Designing a minibinder for the glutamine amidotransferase domain of a Chlamydia enzyme

The target is the type-2 glutamine amidotransferase domain of glutamine--fructose-6-phosphate aminotransferase (isomerizing) from Chlamydia caviae, an enzyme of amino sugar synthesis.

Target sequence: CGIFGYIGAKLAVPVVLDGLAKLEYRGYDSAGLAAVIPERLFVRKTVGRVDELRSSLEKENVPSSLAIGHTRWATHGVPTVKNAHPHVDENSACAIVHNGIIDNFKELRSLLISEGISFSSDTDSEVIAQLFAFRYQATGDLVHSFSWTLSQLQGSFSCGLIHKDHPNVLLCAAQESPLIIGLGEKESFIASDARAFLKHTKSIQALASGELAVVGLG

The starting binder has 69 residues: MIVLTFRPKKRDGKLEFELLRFESDLSPSEILAFIREVFSASEESNSIVNARLGGKSYVITAEGIEEVQ

Predicted complex (target, then binder):
């Protein structure tokens, strides 16, 4: 599985597509991305490889400076669009990409359902989006809500998160799963493997387990 | 651009944040605006960010960055 995110002066979707392609090798079963555009999230997911995602976007004009994307490796069961990343909350306010395994996701899912939240996928990863949105509705605080959400998880994760109302903010974190920040000029990257952005910058910061970061465009 | 890296800490039942790394080419006013955007002053989040940079201590809140001492 591969994570790639971009925030900066360039159009984000082409940058994310190229980054995902560098993280891809044989055996992948889905790809997707989410981008912040005026007043909403743009989300596109496909079954198959990054080239299929790229083809599905050929005629789209996505004017965004902020996007995250994911390539999912073959897993159990039939690949479906609903189980591809990114995952969004029930109101499509935030999107997440995640690598890892959330051991307590069934418990968290049941709790959120009891609060009236509807899930769209079978994945463990969706709980991150739904927990975040649930908490954010109460607090209006991006960093608090992200940190609170992560504190509810048992297992491993690396995660990128974007929110429709914050086009200049990329949240990310790592716990026992790799995530690296690339620091460029008027742009920044996140990736599960720094090789995905090395042609853009060699200035990196790897997140240690238990760290979260907020990446912004001024 | 700005990158803030934190370690969350639980203190007295609330989340506090230890700033570990800070990279920015923004002006002080732009940094403050960014901090105000990503941290709310709500009762539940009333977060305090503690930073030690270059031997000096700072407190970062939704209201600003203040050197302590």
């Amino acid at each position: 599985c591969g994570i790639f995110g971009y925030i900066g002066a360039k159009l984000a979707v082409p940058v994310v597509l190229d980054g995902l392609a560098k993280l891809e090798y044989r055996g992948y079963d889905s790809a997707g991305l989410a981008a912040v555009i005026p007043e909403r999230l743009f989300v596109r997911k496909t079954v198959g490889r990054v080239d299929e995602l790229r083809s599905s976007l050929e005629k789209e004009n996505v004017p965004s400076s902020l996007a995250i994307g994911h390539t999912r490796w073959a897993t159990h069961g039939v690949p479906t669009v609903k189980n591809a990343h990114p995952h969004v909350d029930e109101n499509s306010a935030c999107a997440i990409v995640h690598n890892g395994i959330i051991d307590n996701f069934k418990e968290l899912r049941s709790l959120l359902i009891s609060e009236g939240i509807s899930f769209s996928s079978d994945t463990d990863s969706e709980v991150i989006a739904q927990l975040f949105a649930f908490r954010y509705q109460a607090t209006g605080d991006l960093v608090h809500s992200f940190s609170w959400t992560l504190s509810q998880l048992q297992g491993s994760f690396s995660c990128g998160l974007i929110h429709k109302d914050h086009p200049n903010v990329l949240l990310c974190a790592a716990q026992e799963s790799p995530l690296i920040i690339g620091l460029g000029e008027k742009e920044s990257f996140i990736a599960s493997d720094a090789r995905a952005f090395l042609k853009h910058t060699k200035s990196i910061q790897a997140l240690a387990s238990g760290e979260l970061a907020v990446v912004g465009l001024g | 651009m700005i990158v803030l890296t934190f370690r969350p800490k639980k203190r007295d039942g609330k989340l506090e944040f230890e700033l570990l790394r800070f990279e920015s080419d923004l002006s002080p006013s732009e940094i403050l605006a960014f901090i105000r955007e990503v941290f709310s002053a709500s009762e539940e989040s009333n977060s305090i960010v503690n930073a030690r940079l270059g031997g000096k201590s700072y407190v970062i809140t939704a209201e600003g960055i203040e050197e302590v001492q």

The site combines an exposed strand edge, around target L212 to G216, with a neighbouring helix that carries V143, H144, S147 and W148. A polar loop containing D141 leads into that helix. In the starting design, the binder's first strand pairs with the target's edge through the backbones of I2, L4 and F6. Its second strand and its first helix reach the target helix, and the loop that follows lies by target T139 and D141.

All structures and outcomes here come from a structure prediction model, and none has been tested by experiment. Each design makes one swap in the binder and is compared with the running best, which at first is the starting design.

The first design, E63D, leaves the modelled interaction about as strong as before. Binder position 63 is in a loop, and neither glutamate nor the shorter aspartate keeps up any contact with the target. Elsewhere, the hydrogen bond from binder S42 to the backbone of target T139 disappears at no evident cost. The starting design remains the running best.

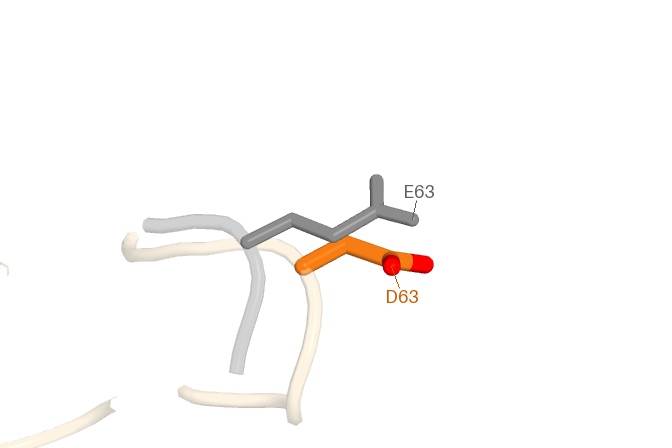
The E63D swap, with no target residue near enough to draw; close-ups show the old side chain in gray, the new one in orange and target residues in blue. Each close-up shows one of several predicted models, with close polar atoms joined by dashes; some don't hold up in repeat predictions, and the text doesn't count them.

I31V also brings no predicted change. The position belongs to the binder's first helix but does not engage the target with either side chain, so trimming a methyl group takes nothing directly from the interface. The S42 hydrogen bond drops out here too, and the swap is not kept.

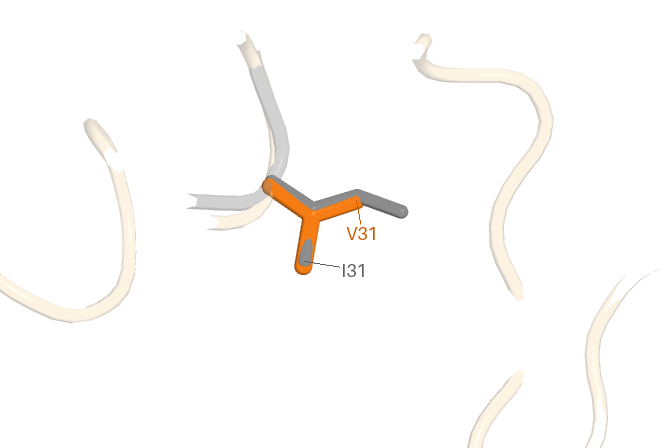
The I31V swap, with no target residue within drawing range.

With R21K, the modelled interface is no better and no worse. Binder R21, on the second strand, forms a salt bridge with target E211, whereas lysine keeps the charge but only grazes Q205 and A206. In the binder's loop, S47 gains a hydrogen bond to target D141, while E44 loses its salt bridge to R135. The R21 bridge appears dispensable, though arginine stays in the running best.

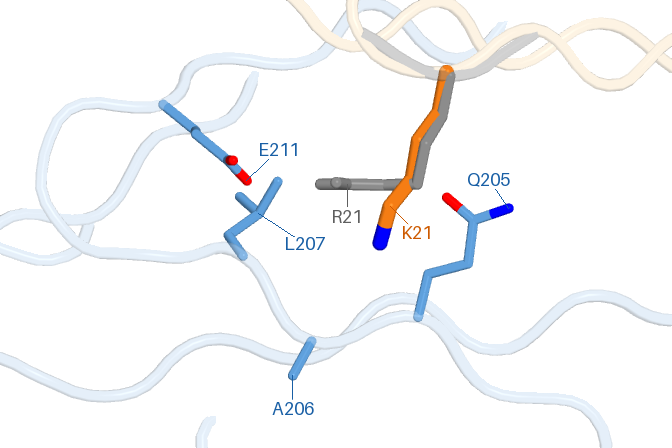
The R21K swap beside target Q205, A206, L207 and E211.

E44H is expected to bind about as well as the running best. The glutamate in this binder loop pairs with target R135 and rests against T139. Histidine gives up both and lies against H144, and binder S42 and S45 lose their hydrogen bonds to the target. The loop seems able to settle in another arrangement without penalty. The swap is not carried forward.

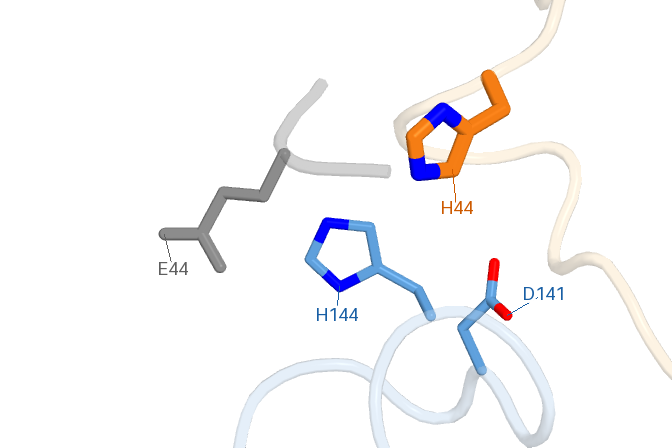
The E44H swap near target D141 and H144, with the old binder laid onto the new pose.

Reversing the charge at the same position, E44R, yields neither a predicted gain nor a loss. Arginine cannot pair with the positive target R135 and finds no other lasting partner, and the S42 and S45 hydrogen bonds are again missing. Taken with the histidine result, this suggests that the E44 salt bridge contributes little, as is common for ion pairs exposed to water. The running best is unchanged.

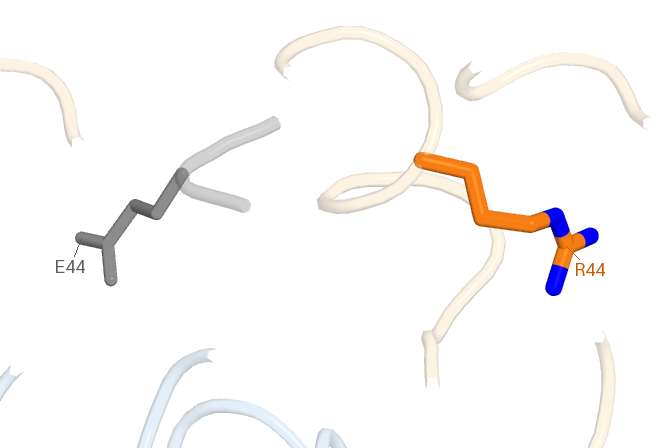
The E44R swap, with the old binder laid onto the new pose and no target residue close enough to show.

A41F gives a clear predicted gain. The alanine, in the loop just after the binder's first helix, has no regular contact with the target, while F41 makes a backbone hydrogen bond to target D141. Farther away, binder E23 comes to lie against L183 and hydrogen-bonds to Q205, and contacts fade between binder F17 and V143, L26 and G218, and F34 and G216.

The new bond at position 41 uses the main chain, so the ring probably acts indirectly, perhaps by favoring a loop shape that presents the backbone to D141. The A41F design becomes the running best, and the next swaps are made on it.

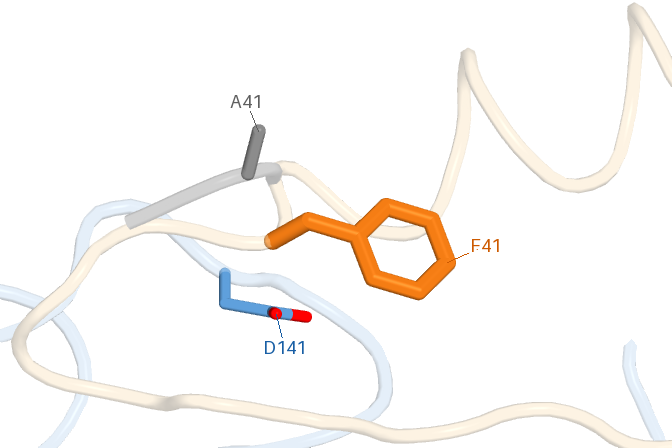
The A41F swap next to target D141.

The modelled interaction holds level with L15M. Binder L15, on the second strand, lies across H144, S147 and W148 of the target helix. Methionine keeps the first two but loses the tryptophan, and binder S47 picks up a hydrogen bond to D141. A flexible hydrophobic side chain seems an adequate substitute for the branched one, but it offers no advantage and leucine is retained.

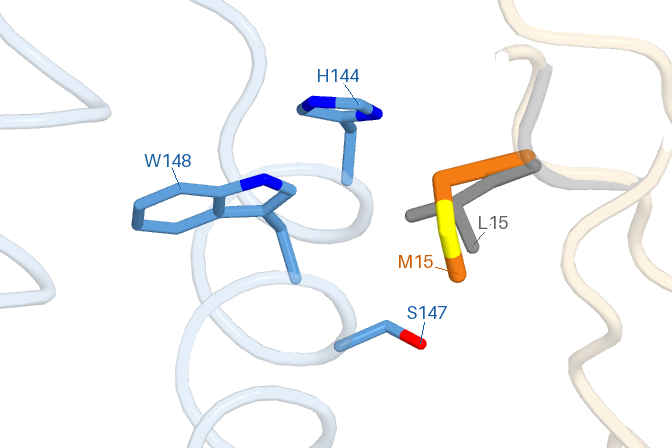
The L15M swap against target H144, S147 and W148.

F6Q makes the modelled interface deteriorate sharply. Binder F6 sits in the paired strand, where its backbone hydrogen-bonds to target L212 and its ring rests on V214. Glutamine preserves the backbone bond and touches L212, but no longer reaches V214. The hydrogen bond to target Q205 passes from binder E23 to T5, and the restored contacts of L26 and F34 do not compensate.

The likely cause is that a polar amide replaces a large nonpolar ring among hydrophobic target side chains, where it is costly to shield from water. Strand pairing alone does not appear to be enough, and F6 stays.

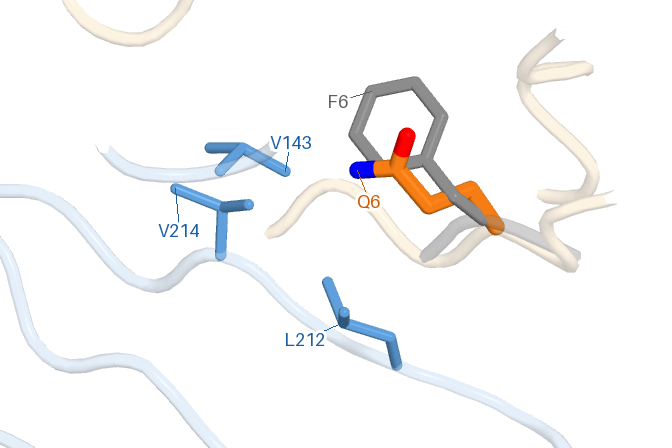
The F6Q swap among target V143, L212 and V214.

V3I makes no appreciable difference to predicted binding. Valine and isoleucine, both beta-branched and well suited to a strand, touch the same hydrophobic patch of target I181, L183 and V215. Binder F34 and V38 add contacts with G216 and V169, respectively. The patch has room for the extra methyl group without rewarding it, so the running best keeps valine.

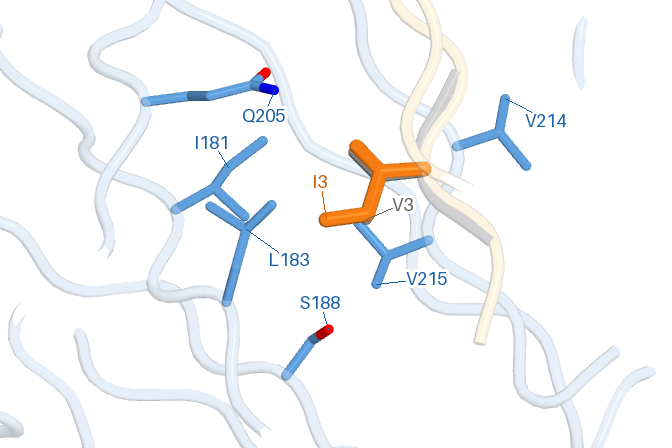
The V3I swap with nearby target residues, including I181, L183 and V215.

For S40G, the prediction is essentially unchanged. In the running best, this binder loop serine hydrogen-bonds to the backbone of target G140 and sits against D141. Glycine has no hydroxyl and only skims D141, and binder V38 loses touch with V214. The serine's bond evidently is not essential, but removing it brings no benefit and the swap is set aside.

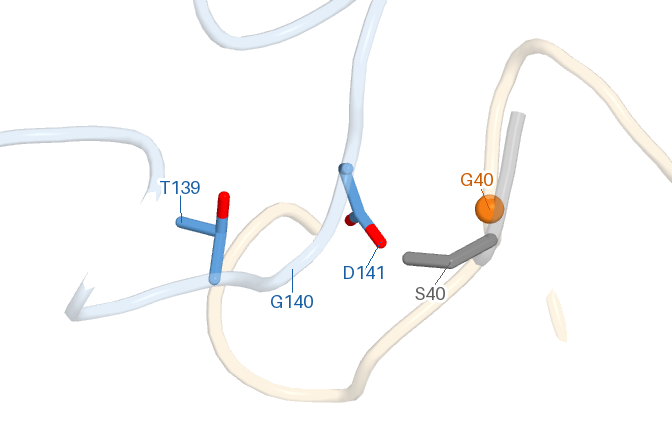
The S40G swap beside target T139, G140 and D141.

E44D neither strengthens nor weakens the modelled interaction. Since A41F, binder E44 lies against target A138 and T139 and no longer bridges to R135. The shorter aspartate reaches only T139, while binder S47 gains a hydrogen bond to D141. As with histidine and arginine, the side chain here seems to matter little, and glutamate remains.

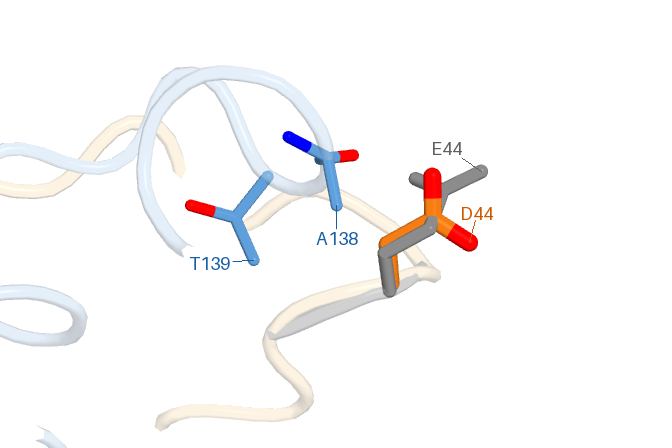
The E44D swap by target A138 and T139.

F17Y comes out even with the running best in predicted strength. Binder F17, on the second strand, sets its ring against S147 of the target helix. Tyrosine does the same, and its added hydroxyl forms no hydrogen bond with the target. Binder P8 slips away from S147 without apparent consequence. The swap is not adopted.

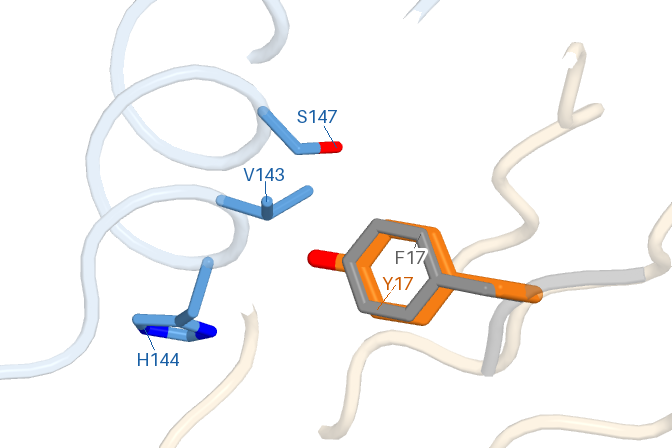
The F17Y swap facing target V143, H144 and S147.

Predicted binding is likewise steady with R7K. In the running best, R7 on the binder's first strand forms a salt bridge with target E211. Lysine merely brushes S209 and G210, and binder P8 again leaves S147. Binder R21 is still available to pair with E211, which may be why the lost bridge is not missed. R7 is kept.

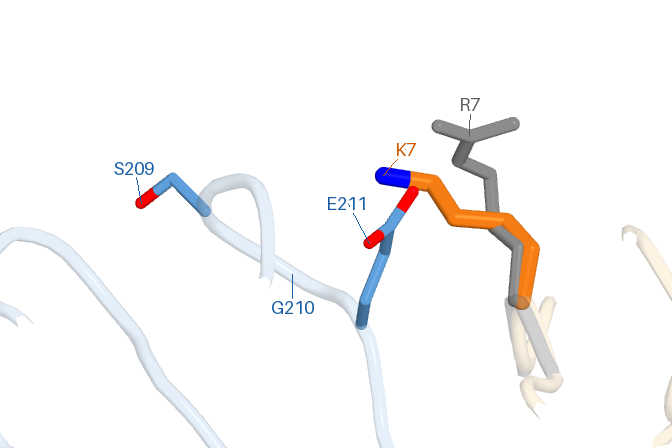
The R7K swap near target S209, G210 and E211.

R21I removes a positive charge altogether, and the modelled interface is of much the same quality. Isoleucine cannot replace the salt bridge to target E211 and makes only glancing contact with Q205. That glutamine hydrogen-bonds to binder T5 in place of E23, and other hydrophobic contacts shift in both directions. The result agrees with R21K in suggesting that this bridge can be spared. The running best stands.

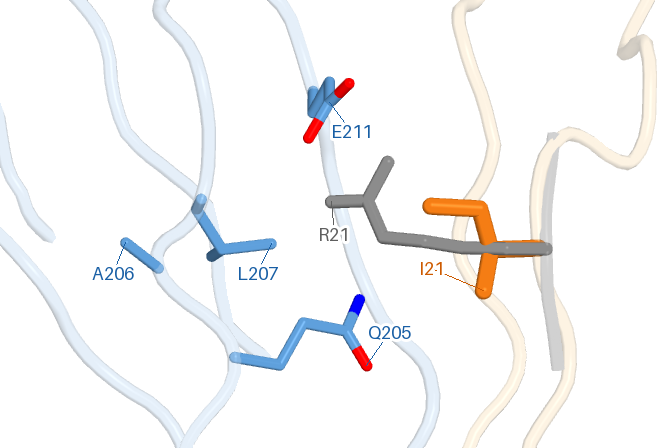
The R21I swap alongside target Q205, A206, L207 and E211.

F17L is expected to be a weaker binder. Where the phenylalanine ring meets target S147, leucine touches H144, and binder L15 loses its own contact with that histidine. Binder V3 and E23 also draw away from I181 and L183, although F6, L26 and F34 gain contacts. Since tyrosine is tolerated, a flat ring may fit this face of the target helix better than a branched aliphatic group does. The swap is dropped.

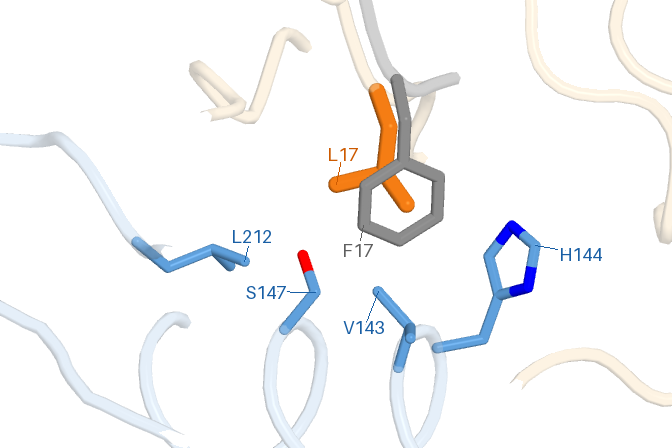
The F17L swap with target V143, H144, S147 and L212.

A large predicted loss follows from F39Y. Binder F39, at the end of the first helix, lies against target V143, and tyrosine still does. However, binder L15 loses S147 and W148, and S40 loses its hydrogen bond to the G140 backbone, while F6, F17 and L26 gain contacts.

These shifts do not readily explain so large an effect, because losing the W148 contact or the S40 bond is tolerated in other designs. One possibility is that the hydroxyl is forced into a tight nonpolar space with no partner and disturbs the fit against the target helix. F39 is retained.

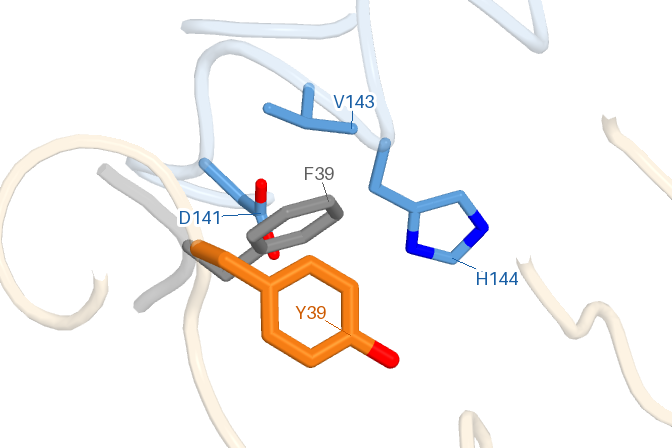
The F39Y swap next to target D141, V143 and H144.

The modelled interaction gets weaker with S47L. In the running best, this binder loop serine hydrogen-bonds to target H144. Leucine has no hydroxyl to offer and makes no persistent contact with the target. Binder E44 and S45 also come away from T139, and E23 loses its bond to Q205, despite regained contacts at F17, L26 and F34. A small polar residue probably helps seat the loop on this polar surface, so serine stays.

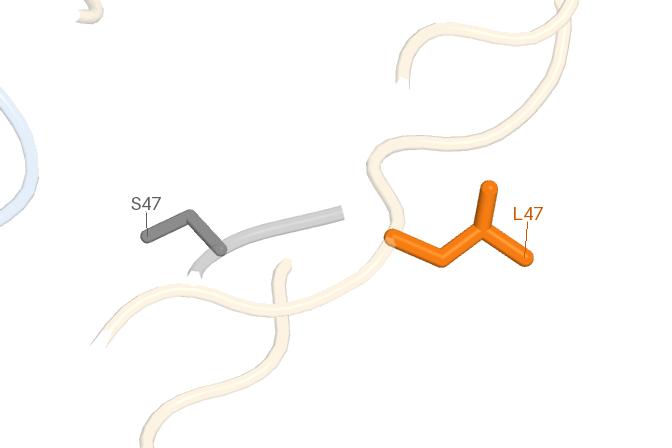
The S47L swap, showing the old binder laid onto the new pose, with no target residue near enough to appear.

With F17H, the modelled interface improves. Histidine keeps the ring contact that phenylalanine makes with target S147 and adds a hydrogen bond to the same residue. Binder S47 also bonds to D141 and P8 leaves S147, but both changes occur in designs with no predicted gain, which points to the new bond at position 17 as the likelier cause.

This reading fits the whole series. Leucine lacks the ring, phenylalanine and tyrosine supply a ring without the bond, and histidine supplies both. The swap is carried into the running best.

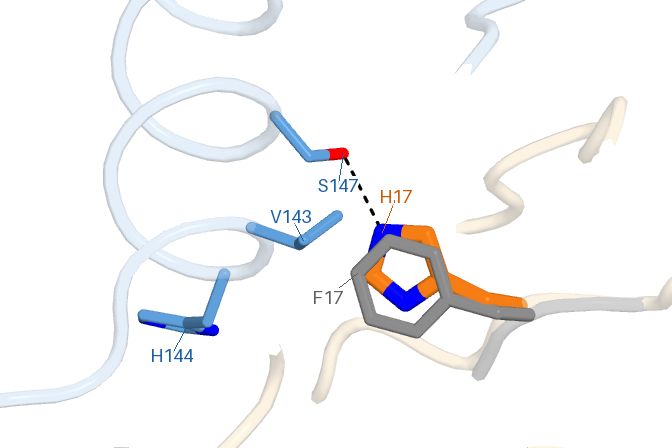
The F17H swap by target V143, H144 and S147.

The best design overall is therefore F17H+A41F. It is expected to be a much stronger binder than the starting design, and its interface is predicted with confidence.

Final sequence: MIVLTFRPKKRDGKLEHELLRFESDLSPSEILAFIREVFSFSEESNSIVNARLGGKSYVITAEGIEEVQ

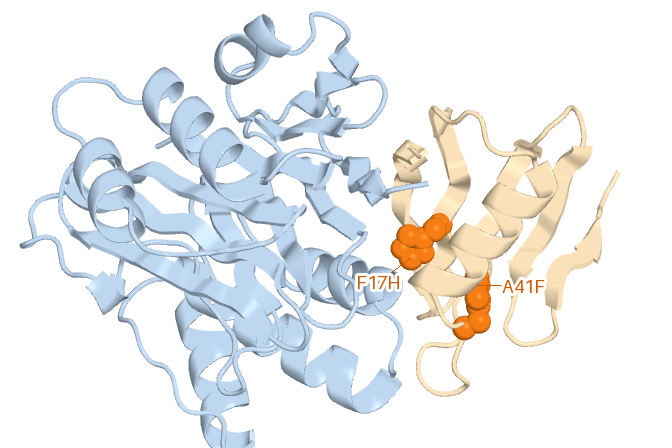
The whole final complex, with the target in pale blue, the binder in pale orange and the side chains changed by F17H+A41F as orange spheres.

For this target, the predictions favor a binder strand whose positions 2, 4 and 6 pair with the backbone of target G216, V214 and L212, backed by hydrophobic side chains. Phenylalanine is preferred at binder position 6, against V214, and at 39, against V143. Valine or isoleucine suits position 3 on the I181, L183 and V215 patch, and leucine or methionine suits position 15 on the target helix.

Where the target is polar, the predictions favor histidine at binder position 17 to bond with S147, phenylalanine at 41 with its backbone bonded to D141, and serine at 47 within reach of D141 or H144. The individual salt bridges from positions 7, 21 and 44 appear optional, and the swaps tried at 31, 40 and 63 are neutral. The changes to avoid, by these predictions, are above all a polar amide at 6 or an added hydroxyl at 39, followed by leucine at either 17 or 47.